Researcher: The target is excisionase: MTEPTLNMDNAPDVLTVEQMRKILGIGRTAAYEVVRRGKIRTIRAGRLIKVPKLALIEVLKQGAIL

The starting antibody Fv, numbered sequentially along each chain, is: VH: QVQLVQSGAEVKKPGSSVKVSCKASGGIFSDSQVSWVRQAPGQGLEWMGWIVAEVSFVNYAQKFQGRVIITADESSNTAYMELNSLKSEDTAVYYCAKKTYEYYDGEGIDDDGALSIWGQGTMVTVSS VL: DIVLTQTPLSLPVSLGDQASISCRSSQSISPSEDYGYIHWYLQKPGQSPKLLIYKVSNRASGVPDRFSGSGSGTDFTLKISRVEAEDLGVYFCSQLNPSQGYTFGAGTKLELK

Co-folded model of the target and the binder:
């Protein structure tokens, strides 16, 4: 009874860090710490940090250990 | 500054559905989670789900899975919560609520899950 | 699931009393171990809940300094140094776990003796 049910059918396959933090409900500083500490798998394209939707789903299903 | 205004009270029969609206004014609607929380008479607060409209991401409390649909219309700055297959125990005040994020980057926004803005509530009464 | 247990459920006071409300979580809530913070809300009769304290100890805008929050780990406390009539109502603690959603305590009713 612990996991909410996610509906992300229309969500982008790849998200920005800003979009990730809105989904996790955390502040900007905390979001960048999640990325820096490697708590979520990311993709680097030049200077851009992107978050795969599937990686975010994995974190949400595990109970966010952030 | 941001205000959430909800649709009016409703009286429903068991087995029917209700759809409550939550319109934001005076600020950005889609910049954070918009949650739905209900309160049965004389009882505590119960979270139902949230939506992040910008990315079409919806999260439902497991208790309401299959009965609740949370949507948003960005063009009208409005979120919706629809609860189906109503029962008498669904009689409650339904609130929408969201975070305050828009004022101060890095200051007043570091509230990590605090619901600072609440709608006025919508009473839904389910009776035969 | 994180469970928040508030005590007492009812707190009768006289105006001018100090009041203390406890919120205990079933799991540690700490920046170093888990994501999440305890927040406090006040719901006055006939009104929506209003944010009172966020992130354990920070007062929301317009909240008088007679309200203070403290705690760490599993034990958190809201204190009112001198209760005024406008402080009467039901106090809720809460936290957000991104995977589980919001959890609320059952509430503590602050009422006159």
């Amino acid at each position: 009874m612990t996991e909410p049910t996610l509906n992300m059918d229309n969500a982008p396959d790849v998200l920005t860090v800003e979009q990730m933090r809105k989904i996790l409900g955390i502040g900007r500083t905390a979001a960048y710490e999640v990325v820096r500490r490697g708590k979520i798998r990311t993709i680097r394209a030049g200077r851009l940090i992107k978050v795969p939707k599937l990686a975010l789903i994995e974190v949400l299903k595990q109970g966010a250990i952030l | 500054q941001v205000q959430l205004v909800q649709s009016g009270a409703e009286v429903k029969k068991p087995g029917s559905s209700v759809k409550v609206s939550c319109k934001a004014s005076g600020g950005i609607f889609s910049d954070s989670q918009v949650s739905w929380v209900r309160q049965a008479p004389g009882q505590g607060l119960e979270w139902m789900g949230w939506i992040v409209a910008e990315v079409s991401f919806v999260n439902y409390a497991q208790k309401f899975q299959g009965r609740v649909i949370i949507t948003a219309d960005e063009s009208s700055n409005t979120a919706y919560m629809e609860l189906n297959s109503l029962k008498s125990e669904d009689t409650a005040v339904y609130y929408c609520a969201k975070k305050t994020y828009e004022y101060y980057d890095g200051e007043g926004i570091d509230d990590d899950g605090a619901l600072s803005i609440w709608g006025q509530g919508t009473m839904v009464t389910v009776s035969s | 699931d994180i469970v928040l247990t508030q005590t007492p459920l009812s707190l009768p006071v006289s105006l001018g009393d100090q009041a203390s409300i406890s919120c205990r979580s079933s799991q540690s809530i700490s920046p170093s171990e888990d994501y999440g913070y305890i927040h406090w809300y006040l719901q006055k009769p006939g009104q929506s809940p209003k944010l009172l304290i966020y992130k354990v100890s920070n007062r929301a805008s317009g909240v008088p300094d007679r309200f203070s929050g403290s705690g760490s780990g599993t034990d958190f406390t809201l204190k009112i140094s001198r209760v005024e009539a406008e402080d009467l109502g039901v106090y809720f603690c809460s936290q957000l776990n991104p995977s589980q959603g919001y959890t609320f305590g059952a509430g503590t009713k602050l009422e006159l003796k």

Modeller: All structures and binding effects here are computed, not measured.

Researcher: The first mutant changes H:phenylalanine 57 to aspartate, with H: and L: marking the binder's heavy and light chains. This CDR-H2 ring rests against target Leu6, Met8 and Ile23. What is the expected binding outcome?

Modeller: Probably diminished binding, so the starting design remains the parent. The mutant cannot be placed reliably on the target. Presumably a small, charged side chain is a poor substitute for a ring covering hydrophobic residues.

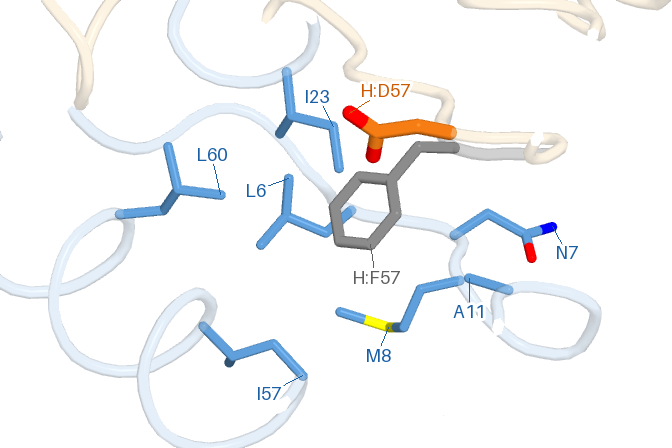
H:phenylalanine 57 to aspartate, overlaid on the parent's pose, with the old side chain gray, the new one orange and target residues including Leu6, Met8 and Ile23 blue. The close-ups each come from a single predicted structure, whose polar contacts are dashed; the text follows the consensus of the predictions, so the two can differ.

Researcher: In CDR-H3, H:Asp112 hydrogen-bonds to the backbone of target Gly27, while L:Ser99 in CDR-L3 contacts target Leu60 and Gly63. Would the antibody bind better or worse after H:aspartate 112 to arginine plus L:serine 99 to leucine?

Modeller: Neither; predicted binding is similar, and the parent stays. The arginine finds no lasting partner, while the leucine adds target Lys61 to the serine's contacts. Elsewhere, hydrogen bonds form with target Gln19 and Leu24, but CDR-L3 loses packing against target Leu24 and Gly25. The gains and losses may cancel.

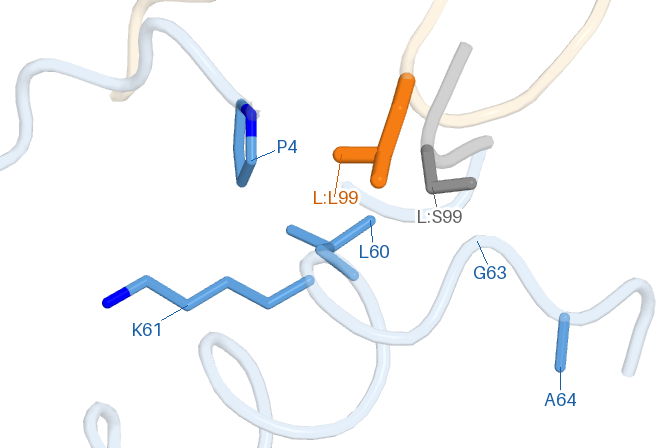
L:serine 99 to leucine, with target Leu60, Lys61 and Gly63.

Researcher: H:Ser56 in CDR-H2 touches target Asn10, and L:Pro98 in CDR-L3 lies against target Leu24. Would H:serine 56 to histidine with L:proline 98 to leucine compromise the binder's hold?

Modeller: Yes, the predicted hold weakens, and neither is kept. No dependable arrangement of the complex emerges. Larger side chains may crowd the interface, or the loop may need proline's rigidity, but the two effects cannot be separated.

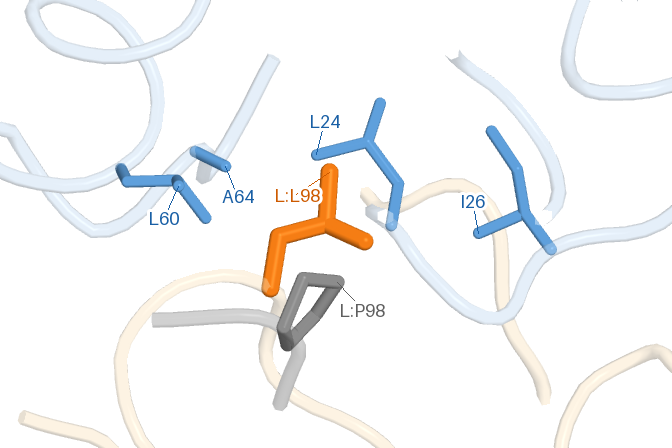
L:proline 98 to leucine, with target Leu24, Ile26, Leu60 and Ala64.

Researcher: L:Leu96 in CDR-L3 sits against target Gly25. True or false: L:leucine 96 to tyrosine would boost affinity.

Modeller: True, predicted affinity goes up, and this mutant becomes the parent. The tyrosine covers target Leu24 as well as Gly25 and hydrogen-bonds to the Leu24 backbone. Glycine leaves the nearby main chain accessible, which probably suits a flat ring tipped with a hydroxyl.

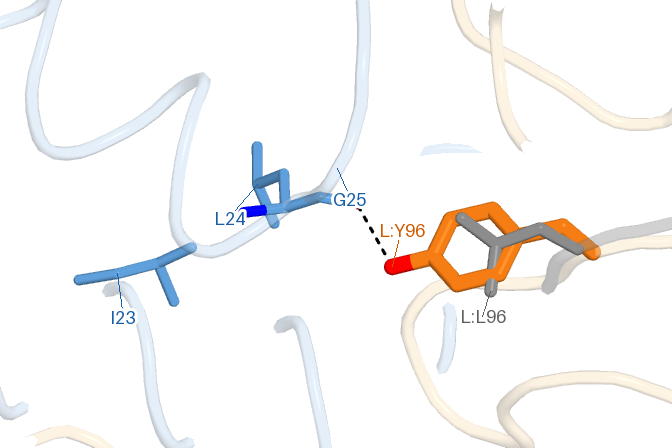
L:leucine 96 to tyrosine, with target Ile23, Leu24 and Gly25.

Researcher: In CDR-H2, H:Val58 pairs backbone to backbone with target Asn7, and H:Asn59 contacts target Pro4 and Leu6. What is expected from H:valine 58 to leucine together with H:asparagine 59 to glutamate?

Modeller: Greatly diminished binding is predicted, so the parent stands. The mutant's placement is too uncertain to give contacts. A charge beside hydrophobic residues, or disturbed pairing with the target's strand, could be responsible.

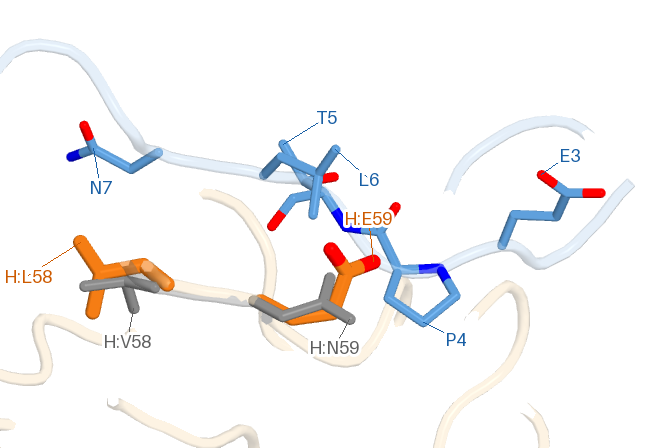
H:valine 58 to leucine and H:asparagine 59 to glutamate, overlaid on the parent's pose beside target Glu3 through Asn7.

Researcher: In CDR-H3, H:Lys99 touches target Gly25 and hydrogen-bonds to its backbone, while H:Asp105 has no consistent partner in this parent. Is binding better or worse after H:lysine 99 to asparagine and H:aspartate 105 to threonine?

Modeller: Worse, according to the prediction, and both are dropped. There is no trustworthy pose to inspect. Asparagine may be too short to reach target Gly25, though the threonine could also contribute.

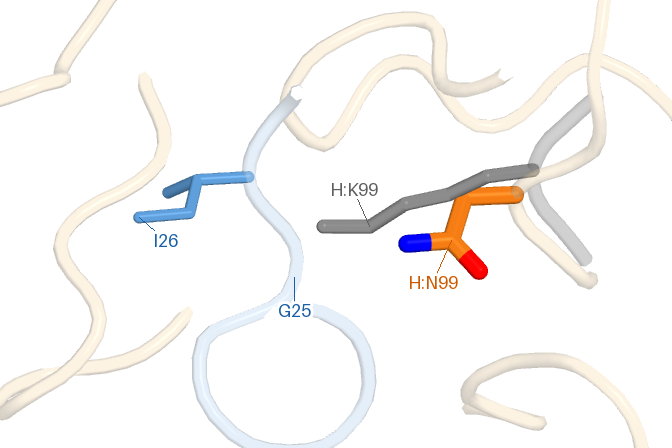
H:lysine 99 to asparagine, with target Gly25 and Ile26.

Researcher: L:Asp34 in CDR-L1 only grazes target Ile26 and Ala30. Would L:aspartate 34 to glycine likely loosen the hold?

Modeller: Unlikely; the modelled hold tightens greatly, making this the new parent. Glycine itself only skims target Gly25, Ile26 and Ala30. However, neighbouring L:Glu33 now meets target Val34, despite approaching the like-charged target Glu33, and the H:Asp31 backbone bonds to target Arg21. L:Tyr35 loses contact with target Ile26. Removing a charge from a nonpolar surface may help, as may glycine's freedom to reshape the loop.

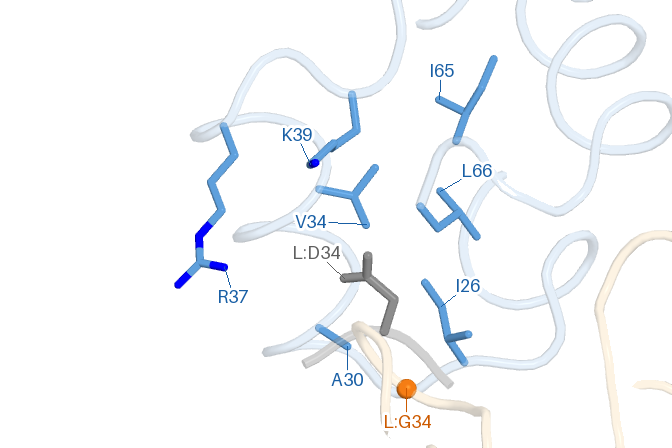
L:aspartate 34 to glycine, with target Ile26, Ala30, Val34 and Arg37.

Researcher: In the same loop, L:Ser32 brushes target Leu66. True or false: L:serine 32 to glutamate would raise affinity.

Modeller: False; computed affinity falls sharply, and serine stays. The glutamate scarcely reaches target Arg37, while the heavy chain loses hydrogen bonds to target Arg21 and Gln19. Another acid beside L:Glu33 might shift the binder, but the local contacts do not explain so large a drop.

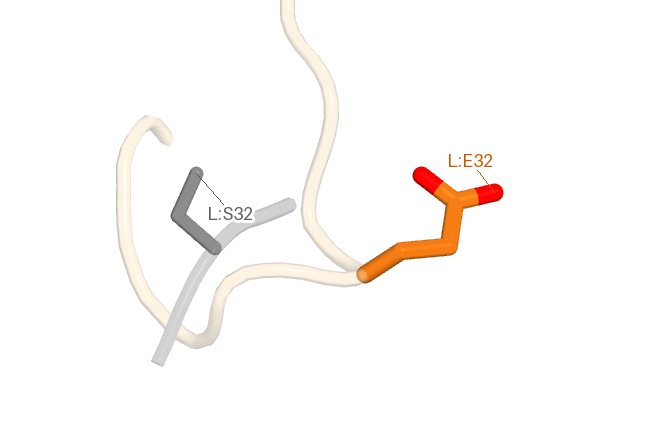
L:serine 32 to glutamate, with the parent overlaid on the mutant's pose and no target residue near enough to draw.

Researcher: H:Lys99 makes only glancing contact with target Gly25 in the current parent. What is the expected outcome of H:lysine 99 to valine?

Modeller: Diminished binding is expected, so lysine is retained. Valine makes no stable target contact. H:Asp110 gains a hydrogen bond to the backbone of target Arg28, but bonds to target Thr5, Gln19 and Arg21 disappear. As with asparagine, a shorter side chain may lack the reach this position needs.

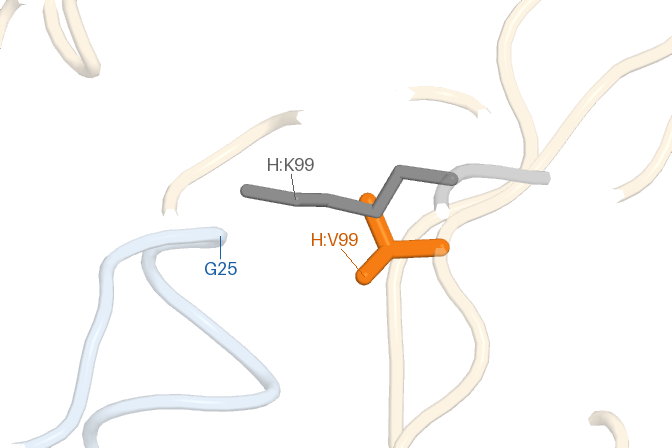
H:lysine 99 to valine, with target Gly25.

Researcher: L:Tyr96 lies over target Leu24 and Gly25 and bonds to the Leu24 backbone. Would binding be better or worse after L:tyrosine 96 to histidine?

Modeller: Much worse in the prediction, so tyrosine stays. Histidine keeps the contact with target Gly25 but loses both interactions with Leu24, and L:Glu33 leaves target Val34. Leucine also reaches only Gly25, which suggests that tyrosine's length and hydroxyl matter more than simply having a ring.

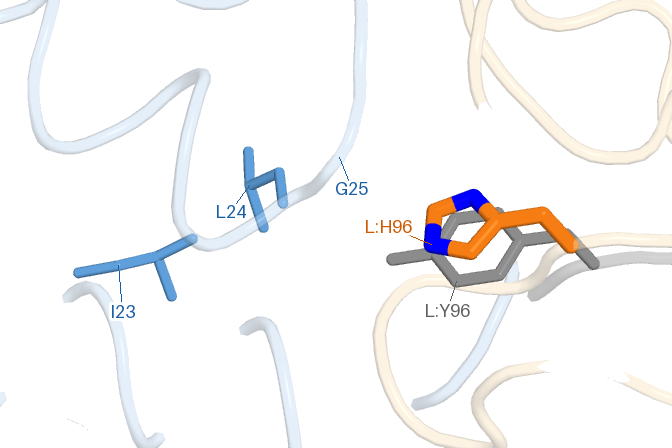
L:tyrosine 96 to histidine, with target Ile23, Leu24 and Gly25.

Researcher: H:Tyr104 in CDR-H3 has no regular target contact, while L:Tyr35 in CDR-L1 leans on target Leu66. Would H:tyrosine 104 to tryptophan plus L:tyrosine 35 to asparagine compromise the hold?

Modeller: Yes, the predicted hold suffers badly, and the parent is unchanged. Neither new residue engages the target steadily. H:Asp112 picks up target Ile26, but interactions with target Thr2 and Arg21 are lost. Removing the ring beside Leu66 is a plausible cause, though the tryptophan may share the blame.

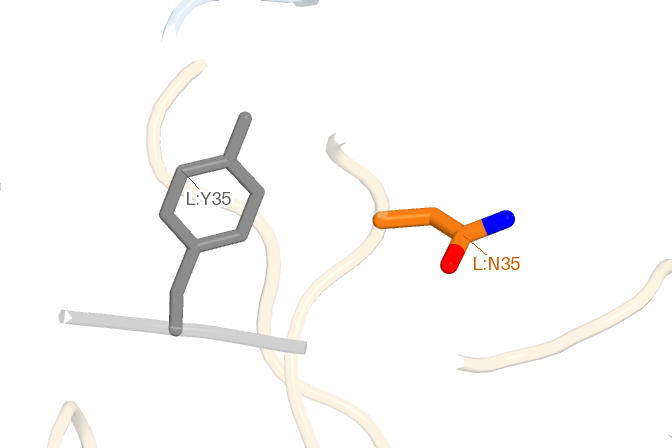
L:tyrosine 35 to asparagine, with the parent overlaid on the mutant's pose and no target residue within drawing range.

Researcher: Take that same ring against target Leu66. True or false: L:tyrosine 35 to phenylalanine alone would boost affinity.

Modeller: False; predicted affinity stays about level, and the parent keeps tyrosine. Phenylalanine preserves the Leu66 contact, and H:Asn59 gains a hydrogen bond to the backbone of target Thr5. Here the ring seems sufficient without its hydroxyl.

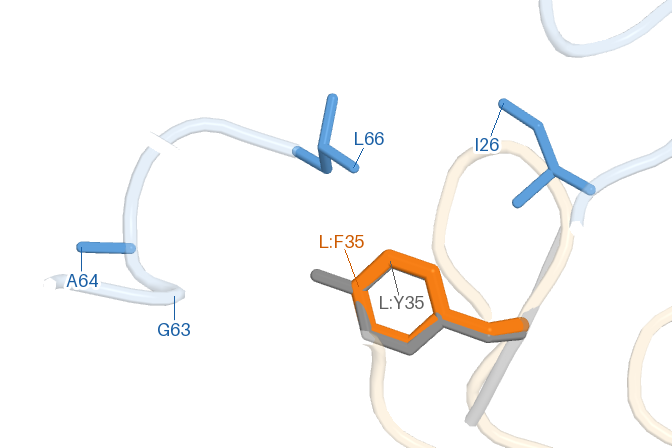
L:tyrosine 35 to phenylalanine, with target Ile26, Ala64 and Leu66.

Researcher: H:Asn59 now contacts just Leu6 in the target's strand. What should be expected from H:asparagine 59 to isoleucine?

Modeller: Weaker predicted binding, so it is not adopted. Isoleucine touches both target Pro4 and Leu6, so the contacts do not account for the loss. Together with the earlier glutamate-containing mutant, this hints that a small, neutral, polar residue fits best.

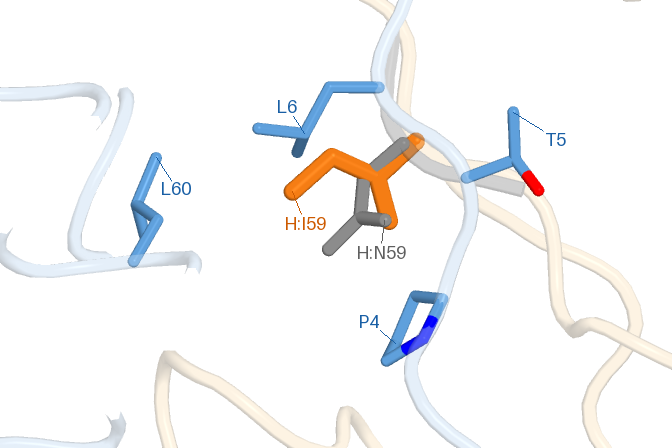
H:asparagine 59 to isoleucine, with target Pro4, Thr5 and Leu6.

Researcher: H:Val52 in CDR-H2 nestles against target Lys22 and Ile23. Does the antibody bind better or worse with H:valine 52 to glutamate?

Modeller: Far worse, as modelled, and valine remains. No reliable binding geometry is found. Although the target lysine might seem to invite an acid, neighbouring H:Glu54 already pairs with it in the starting design. Position 52 probably needs to cover nonpolar surface, where burying a charge is costly.

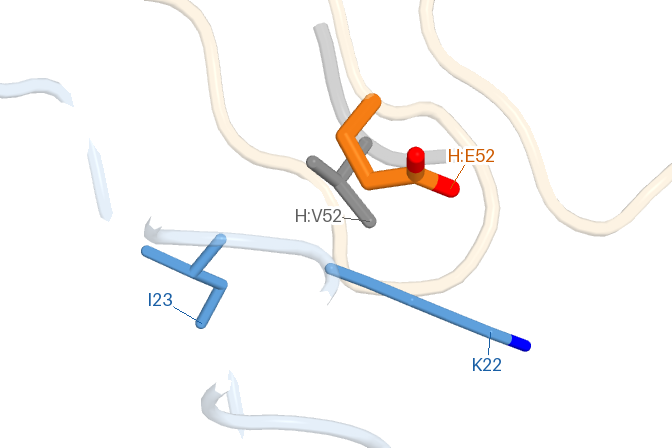
H:valine 52 to glutamate, with target Lys22 and Ile23.

Researcher: H:Tyr101 in CDR-H3 touches and hydrogen-bonds to target Arg28, while L:Gln100 in CDR-L3 hardly reaches target Pro4. Would H:tyrosine 101 to phenylalanine with L:glutamine 100 to phenylalanine weaken the hold?

Modeller: Unlikely; the hold is predicted to tighten, and both enter the parent. H:Phe101 settles against target Arg21, Gly25 and Ile26, and L:Phe100 against target Glu3, Pro4 and Gly63. L:Pro98 adds target Ala64, while contacts with target Thr2 and Leu15 are lost. Broader aromatic packing probably outweighs those losses, but neither substitution can be credited alone.

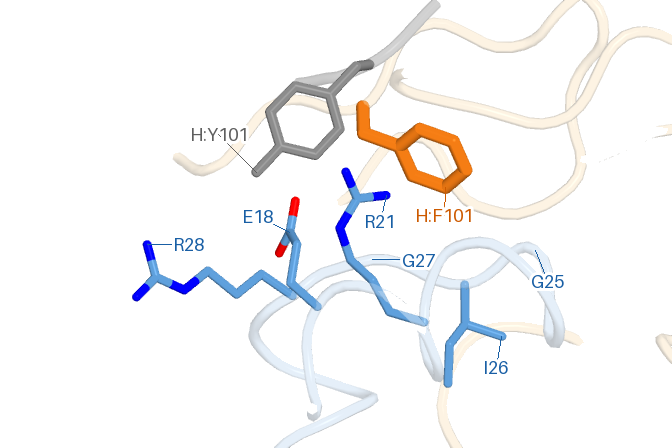
H:tyrosine 101 to phenylalanine, with target Arg21, Gly25, Ile26 and Arg28.

Researcher: L:Ser99 now contacts target Pro4, Leu60 and Gly63 and hydrogen-bonds to the backbones of target Leu60 and Ala64. True or false: L:serine 99 to leucine would increase affinity in this parent.

Modeller: False; predicted affinity goes down, and serine is kept. Leucine still touches target Pro4 and Leu60, but the serine's hydrogen bonds give way to main-chain bonds with target Thr5 and Leu6, and CDR-H2 contacts rearrange. The earlier double mutant may tolerate leucine because serine has no such bonds to lose in that parent.

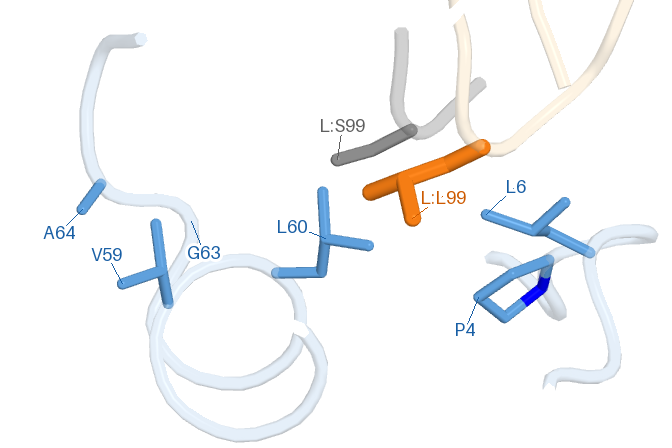
L:serine 99 to leucine, with target Pro4, Leu6, Leu60 and Ala64.

Researcher: Which design comes out best overall?

Modeller: The one combining L:leucine 96 to tyrosine, L:aspartate 34 to glycine, H:tyrosine 101 to phenylalanine and L:glutamine 100 to phenylalanine. It has a confidently modelled interface and is predicted to bind far better than the start.

Its sequence is: VH: QVQLVQSGAEVKKPGSSVKVSCKASGGIFSDSQVSWVRQAPGQGLEWMGWIVAEVSFVNYAQKFQGRVIITADESSNTAYMELNSLKSEDTAVYYCAKKTFEYYDGEGIDDDGALSIWGQGTMVTVSS VL: DIVLTQTPLSLPVSLGDQASISCRSSQSISPSEGYGYIHWYLQKPGQSPKLLIYKVSNRASGVPDRFSGSGSGTDFTLKISRVEAEDLGVYFCSQYNPSFGYTFGAGTKLELK

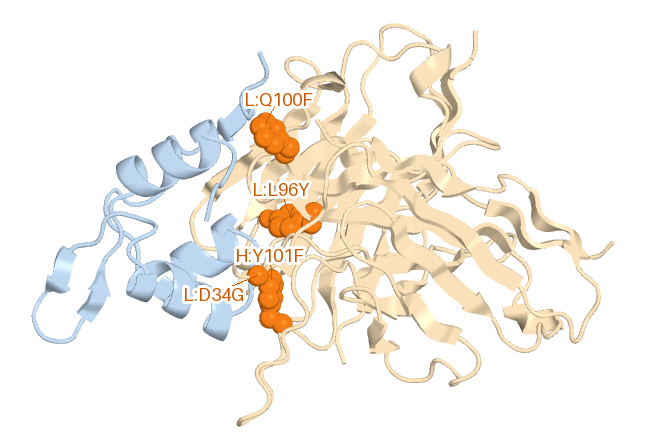
The whole final complex, with the target pale blue, the binder pale orange and side chains that differ from the start as orange spheres.

Researcher: What does this target want from a binder?

Modeller: The predictions favor nonpolar cover for target Leu6, Met8 and Ile23, supplied by H:Phe57 and H:Val52. Alongside them, H:Glu54 pairs with target Lys22, and the backbones of H:Val58 and H:Tyr60 bond to the target's strand. Around target Leu24 and Gly25, they favor tyrosine at L:96 and the long lysine at H:99. Phenylalanines at H:101 and L:100 help as a pair, and either tyrosine or phenylalanine serves at L:35 against target Leu66. Small residues suit other sites: glycine at L:34, a hydrogen-bonding serine at L:99 and asparagine at H:59.

The predictions argue against acids at H:52, H:57, L:32 and L:34, and against shortening L:Tyr96 or H:Lys99. They also discourage replacing the small polar residues at H:59 and L:99 with hydrophobic ones, even where new contacts appear.